The target is centromere protein V from Pancrustacea, possibly only one domain of it. The chosen site poses a mixed problem. Its floor is greasy, built from target residues F51, L53, F83, I85 and M93, but its surroundings are polar: S49 offers hydrogen bonds along one edge, K52 and K71 carry positive charge, and D91 carries negative charge. A binder has to bury oil in the middle and satisfy polar groups around it.

Target sequence: MSAMLKYSGSCHCGAIRYEVLAPRELRVVDCNCSVCTKKQNRHFVVPASNFKLVTGHTELTTYTFGTHQAKHMFCSKCGVQSFYIPRSNPDGMAIMPHCLNSPLPLKMVVEKFDGKNCEDQKSKNGFRDRSKH

The binder is a nanobody, a single antibody domain that makes contact mainly through three loops, CDR1, CDR2 and CDR3. It is numbered straight along the chain.

Starting binder sequence: DVQLVESGGGLVQPGGSLRLSCAASESLAYYIIMAWYRQGPGEQRELVAVITIFGSTNYADSVKGRFTISRDNAKNMVYLLMSNLRPEDTAVYYCNRGGAKPWGQGTQVTVSS

In silico complex, binder last:
Amino acid sequence: MSAMLKYSGSCHCGAIRYEVLAPRELRVVDCNCSVCTKKQNRHFVVPASNFKLVTGHTELTTYTFGTHQAKHMFCSKCGVQSFYIPRSNPDGMAIMPHCLNSPLPLKMVVEKFDGKNCEDQKSKNGFRDRSKH
Amino acid sequence: DVQLVESGGGLVQPGGSLRLSCAASESLAYYIIMAWYRQGPGEQRELVAVITIFGSTNYADSVKGRFTISRDNAKNMVYLLMSNLRPEDTAVYYCNRGGAKPWGQGTQVTVSS
Repeated sequence: MSAMLKYSGSCHCGAIRYEVLAPRELRVVDCNCSVCTKKQNRHFVVPASNFKLVTGHTELTTYTFGTHQAKHMFCSKCGVQSFYIPRSNPDGMAIMPHCLNSPLPLKMVVEKFDGKNCEDQKSKNGFRDRSKH
Repeated sequence: DVQLVESGGGLVQPGGSLRLSCAASESLAYYIIMAWYRQGPGEQRELVAVITIFGSTNYADSVKGRFTISRDNAKNMVYLLMSNLRPEDTAVYYCNRGGAKPWGQGTQVTVSS
């Protein structure tokens, strides 16, 4: 399986810039929960330690709903969401691959994810183990 | 990379309280989340609590209502206030920025029944 790459990403206006350590081959999920459907959310998850915000800390706006466990963050200037903290992996970061600028991943495999019916897949502590590589 | 040092563990009776501290070697403002994990005897390490840079939190179901995570970015400190402790809370507690290796030494919490 492929080595880890350091990807650089941003929102559209450039106010939010970040780096992600992730494999060359990305397992991307297509989430069907209500907010993800409206955003056309495709993401992959990394441990939070593999994510670094380079600039734009003060330019993030956070949105939560329902149980308020997922922390959706987006650029306050241009509205683009490049990442968020998923409900199932609060020590992880969900990354939108379409906001990565360089390098391009070698391969992306897209899988459907039933975000509406995932509660019974949680660990004994109510968290999922999807922030691992 | 940031160095994290856990402290504040000890022996307590059931129903007791402890506050764990995590001192960071650099500014916590660079990290979107900080977290506490624990590992009990013969168990795998598990996530206990997460706090975001904005102050919002998530907790494991087993500790909700009893534990409070907090951060002080000016002092580069993360805390875990543990109340109403139970024997099953006995573990080594670790502070981490979310899956970072190597893990710290941790701080032992023992709740004797």

In the starting model, binder I32 and I33 in CDR1 cover the greasy floor, CDR2 reaches toward H57, M73 and P90 of the target, and the CDR3 backbone runs beside target S49. All structures and outcomes here are computed, by judging predicted complexes against one another; none is measured. Each round applies its edits to the parent sequence, the best design so far.

The first round combines Y30F in CDR1, N58P in CDR2 and G99S in CDR3. Together they are computed to be unfavorable, and the parent sequence stays. In the parent, Y30 only grazes target L53, N58 lies against target P90, and the backbone of G99 hydrogen-bonds to target S49. The edited complex is not modelled reliably enough to read new contacts. Proline's rigidity may disturb CDR2, but the round cannot separate the three edits.

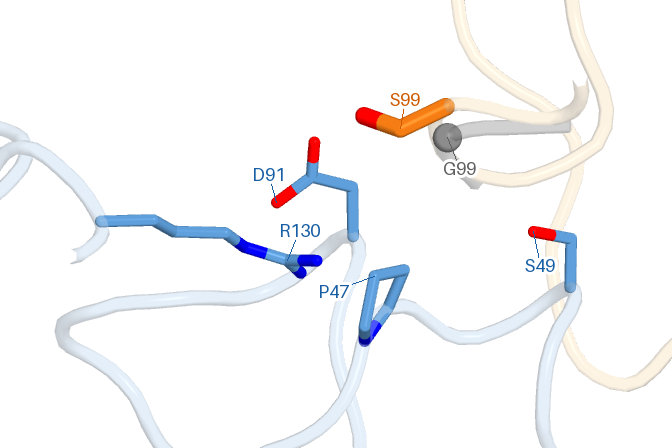
Close-up of G99S, with the old side chain in gray, the new one in orange and target residues P47, S49, D91 and R130 in blue. Here and below, any dashes link polar atoms that lie close in one sampled model; the text goes by what most predictions agree on, which may be fewer bonds.

The second round changes two isoleucines, I33Y in CDR1 and I53S in CDR2. The pair is computed to be strongly unfavorable and is dropped. I33 sits against target A48, I85 and D91, while I53 covers target H57. No trustworthy placement emerges for either replacement. A plausible reason is that both edits put polar groups where the parent sequence has purely greasy side chains.

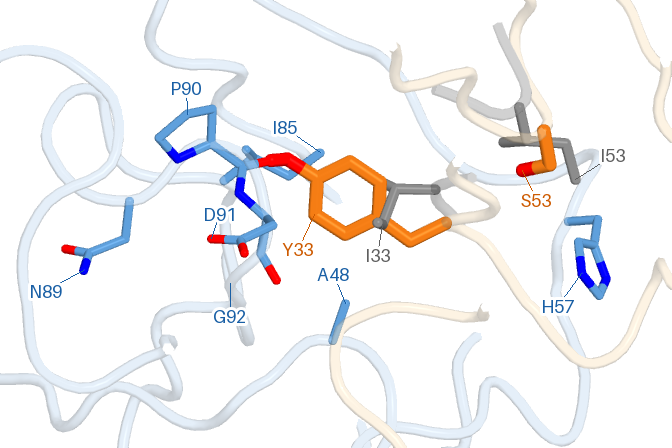
Close-up of I33Y and I53S, with target residues A48, H57, I85, N89, P90, D91 and G92.

The third round brings T52G and N58S in CDR2 together with A100D in CDR3. This trio, too, is computed to be strongly unfavorable, so the parent sequence is unchanged. T52 has only slight contact with target K71 and I85, N58 rests on target P90, and A100 uses its backbone to hydrogen-bond to target S49. The new contacts cannot be read with confidence. Aspartate's added size and charge beside S49 may contribute, though the blame cannot be assigned.

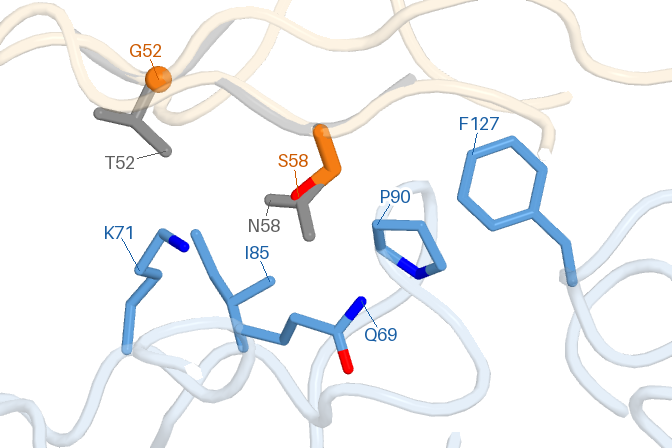
Close-up of T52G and N58S, with target residues Q69, K71, I85, P90 and F127.

In the fourth round, tryptophan enters twice, as T57W in CDR2 and G98W in CDR3. The computed effect is strongly unfavorable, and neither edit is kept. T57 lightly touches target K71. G98 is more engaged, its backbone pairing with that of target A48 and S49. The model gives no dependable position for either tryptophan. Glycine has no side chain, so a likely problem is the sheer bulk introduced at 98, but T57W was present as well.

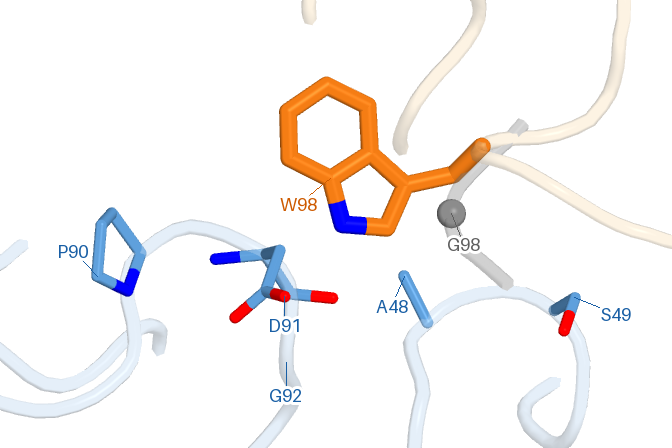
Close-up of G98W, with target residues A48, S49, P90, D91 and G92.

The fifth round joins A29T in CDR1 with R97Y in CDR3. The pair is computed to be favorable, and both edits enter the parent sequence. A29 had no lasting contact; T29 now rests on target H57. The R97 side chain had hydrogen-bonded to the backbone of target S49; Y97 still lies against S49, now with backbone-to-backbone pairing. Elsewhere, I32 reaches target F83, T52 reaches I85 and F54 reaches T62. Tyrosine's aromatic ring may suit this edge better than a charged arginine, but the two edits are not tested apart.

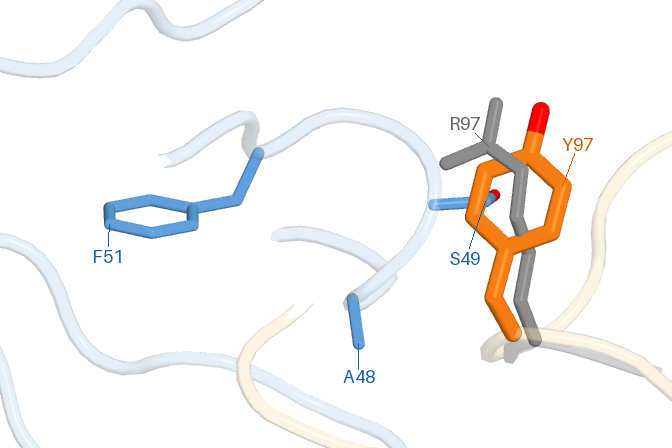
Close-up of R97Y, with target residues A48, S49 and F51.

The sixth round makes two CDR3 edits, G98T and A100Q. Their combination is computed to be strongly unfavorable, and the parent sequence holds. Both positions lie along target S49, where the binder's backbone supplies the hydrogen bonds, with G98 also pairing with A48. The edited loop has no reliable modelled pose. Added side-chain bulk along this close contact is a reasonable suspect, although either edit could be responsible.

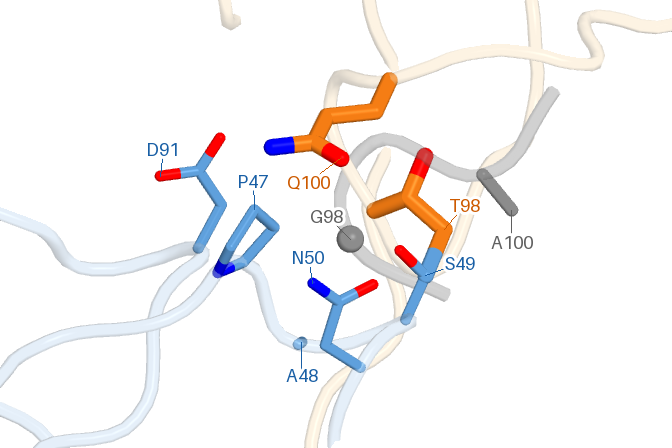
Close-up of G98T and A100Q, with target residues P47, A48, S49, N50 and D91.

The seventh round pairs Y30I in CDR1 with N58H in CDR2. It is computed to be unfavorable, and neither edit is carried forward. In the current parent, Y30 lies over target K52 and pairs backbone-to-backbone with L53; I30 keeps the pairing but loses K52. N58 touches target P90 and hydrogen-bonds through its side chain to the backbone of Q69; H58 keeps only P90. T52 also loses I85. Isoleucine's lack of any polar group may suit the neighborhood of charged K52 poorly.

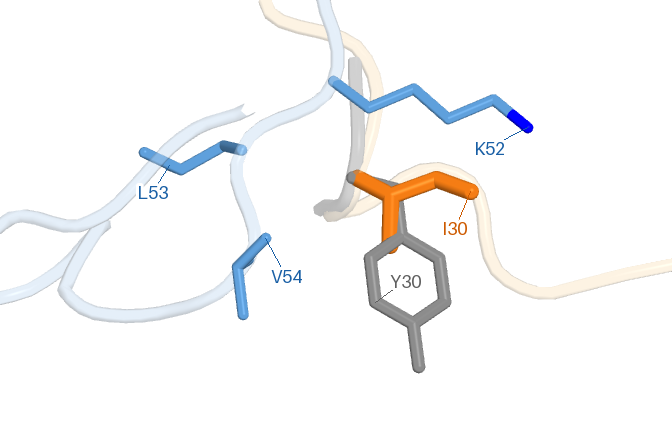
Close-up of Y30I as modelled alongside N58H, with target residues K52, L53 and V54.

The eighth round tests Y30I alone. By itself it is computed to be unfavorable, and the parent sequence keeps Y30. This time I30 has no steady contact at all, losing both K52 and the pairing with L53. The effects spread: T29 leaves target H57, I32 leaves I85 and F54 leaves T62. The loss of K52 is common to both rounds with I30, so it is the more consistent clue to what isoleucine lacks here.

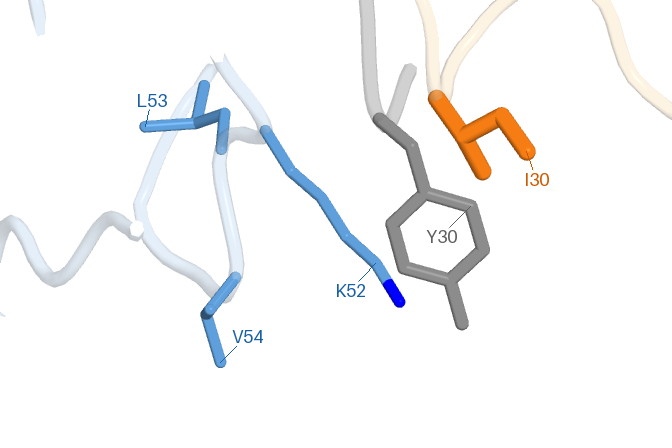
Close-up of Y30I as a single edit, with target residues K52, L53 and V54.

The ninth round joins Y30F in CDR1 with S56G in CDR2. The result is computed to be unfavorable, leaving the parent sequence as it was. F30 retains both the contact with target K52 and the backbone pairing with L53. The visible change is at 56, where serine rests on target K71 and glycine hardly reaches it. Losing that small polar side chain may matter, but phenylalanine's missing hydroxyl cannot be excluded.

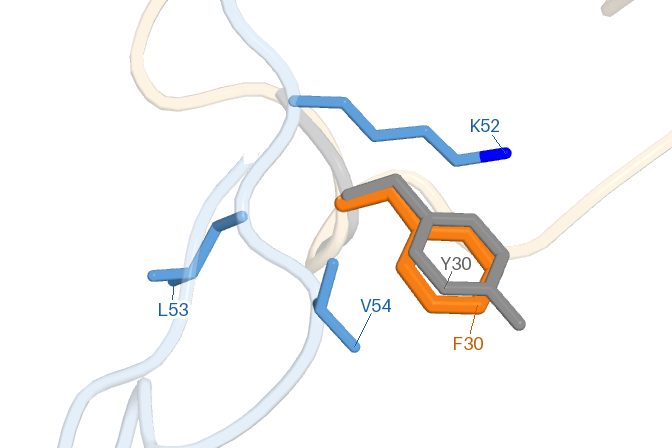
Close-up of Y30F, with target residues K52, L53 and V54.

The tenth round is a single CDR2 edit, N58R. It is computed to be neutral, about level with the parent sequence, and is not adopted. N58 touches target P90 and hydrogen-bonds to the backbone of Q69. R58 rests on both Q69 and P90, and its side chain hydrogen-bonds instead to the backbone of target R87. One polar contact seems to stand in for another, with arginine's extra length bringing no predicted gain.

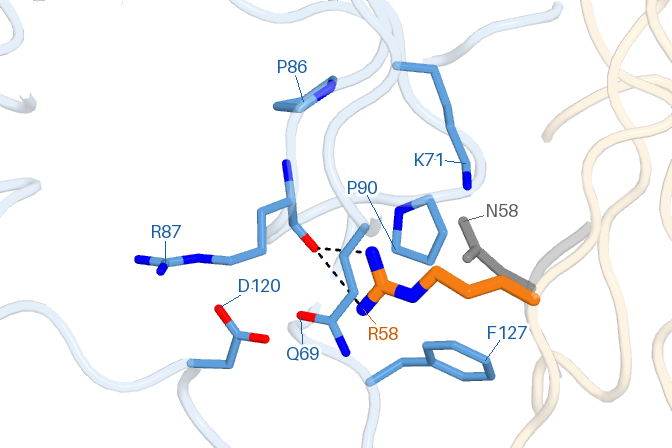
Close-up of N58R, with target residues Q69, K71, P86, R87, P90, D120 and F127.

The eleventh round places a smaller residue at the same position, N58T. This edit also has a computed effect close to zero, and N58 remains. T58 still touches target P90 but gives up the hydrogen bond to the backbone of Q69. That bond therefore appears to add little to the predicted binding, and a modest polar side chain is enough here.

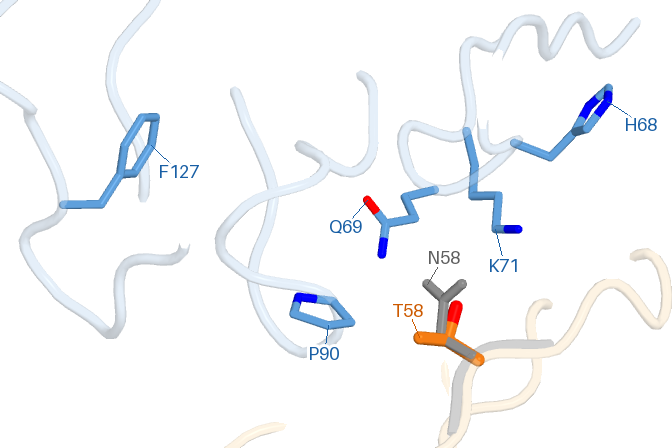
Close-up of N58T, with target residues H68, Q69, K71, P90 and F127.

The twelfth round is F54D, again in CDR2. It is computed to be strongly favorable, and D54 joins the parent sequence. F54 had lain across target L60, T62 and M73. D54 gives up that broad contact for a hydrogen bond to T62, while neighboring T52 shifts from I85 to M73. Since this edit stands alone, the gain belongs to it. The smaller, charged side chain may fit a polar partner such as threonine better than a large greasy ring does, though the contact list alone would hardly foretell so large an effect.

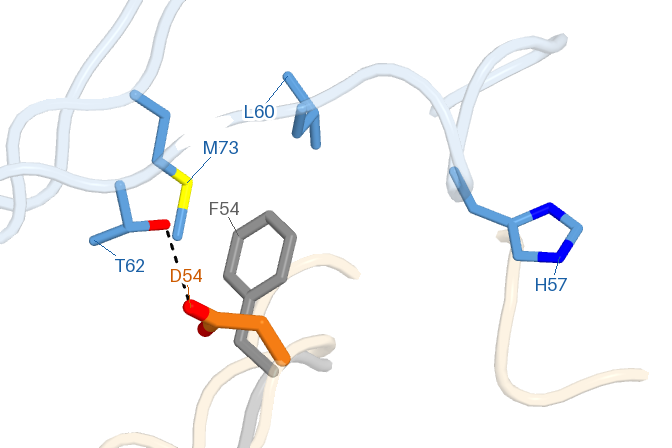
Close-up of F54D, with target residues H57, L60, T62 and M73.

The thirteenth round combines Y30Q and Y31F in CDR1 with A100G in CDR3. As a set they are computed to be favorable, and all three are carried forward. Q30 keeps the contact with target K52 and the backbone pairing with L53. Residue 31 has no steady target contact before or after. G100 preserves the backbone hydrogen bond to target S49, and neighboring G99 gains one as well. Glycine's small size may help CDR3 lie close to S49, but the credit cannot be divided.

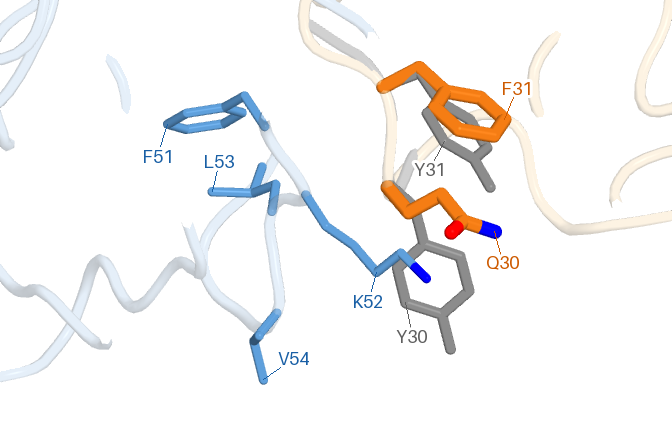
Close-up of Y30Q and Y31F, with target residues F51, K52, L53 and V54.

The fourteenth round is T29L in CDR1. It is computed to be strongly unfavorable, and T29 stays. L29 still rests on target H57, so the direct contact does not explain the drop. Changes appear farther off: I32 loses I85, while T52 loses K71 and M73 and picks up I85. Leucine's greater bulk and lack of a hydroxyl may be behind this, but the link is uncertain.

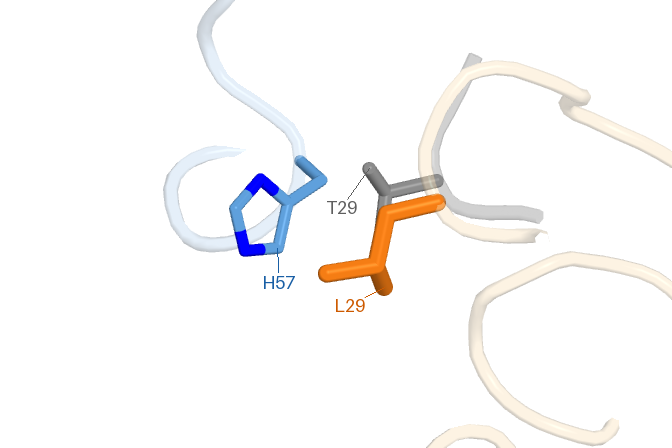
Close-up of T29L, with target residue H57.

The fifteenth round is I32V, at the center of CDR1. It is computed to be neutral, and the parent sequence keeps isoleucine. I32 touches target F51, L53, M73, F83, I85 and M93; V32 retains F51, L53, M73 and M93 but not F83 or I85. Valine is slightly smaller yet equally greasy, which may be why the loss costs so little.

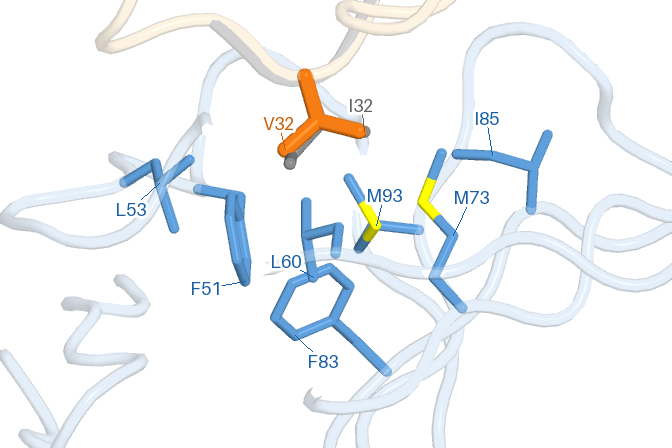
Close-up of I32V, with target residues F51, L53, L60, M73, F83, I85 and M93.

The best design is therefore the parent sequence left by the thirteenth round, carrying A29T, Y30Q, Y31F, F54D, R97Y and A100G. It is predicted to be far better than the start.

Best binder sequence: DVQLVESGGGLVQPGGSLRLSCAASESLTQFIIMAWYRQGPGEQRELVAVITIDGSTNYADSVKGRFTISRDNAKNMVYLLMSNLRPEDTAVYYCNYGGGKPWGQGTQVTVSS

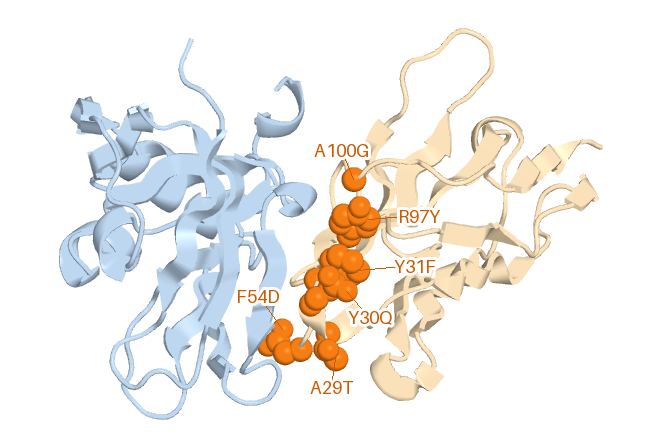
The whole final complex, with the target in pale blue, the binder in pale orange and the side chains that differ from the start as orange spheres.

For this target, the predictions favor a greasy center with polar, closely fitted edges. Binder position 32 wants a branched greasy side chain over F51, L53 and M93, and isoleucine and valine serve about equally. Isoleucine at 33 and 53 looks worth keeping, though those positions were only changed together.

Around that center, small or polar groups do better. Aspartate at 54, bonded to target T62, is the clearest single gain. Threonine at 29 is strongly preferred to leucine. Position 30 should keep its reach to K52: isoleucine is disfavored, while glutamine is accepted within a favorable set. Serine at 56 probably helps by touching K71. Position 58 tolerates asparagine, arginine or threonine, so it offers little to gain.

Along target S49, CDR3 works largely through its backbone. The predictions favor glycine at 98 and a very small residue at 100, and both rounds that enlarged 98 fared badly, though always with a second edit present. Tyrosine at 97 came in with a favorable pair. The things to avoid are bulk in CDR3 beside S49, polar replacements for the central isoleucines, and the assumption that more greasy contact is always better.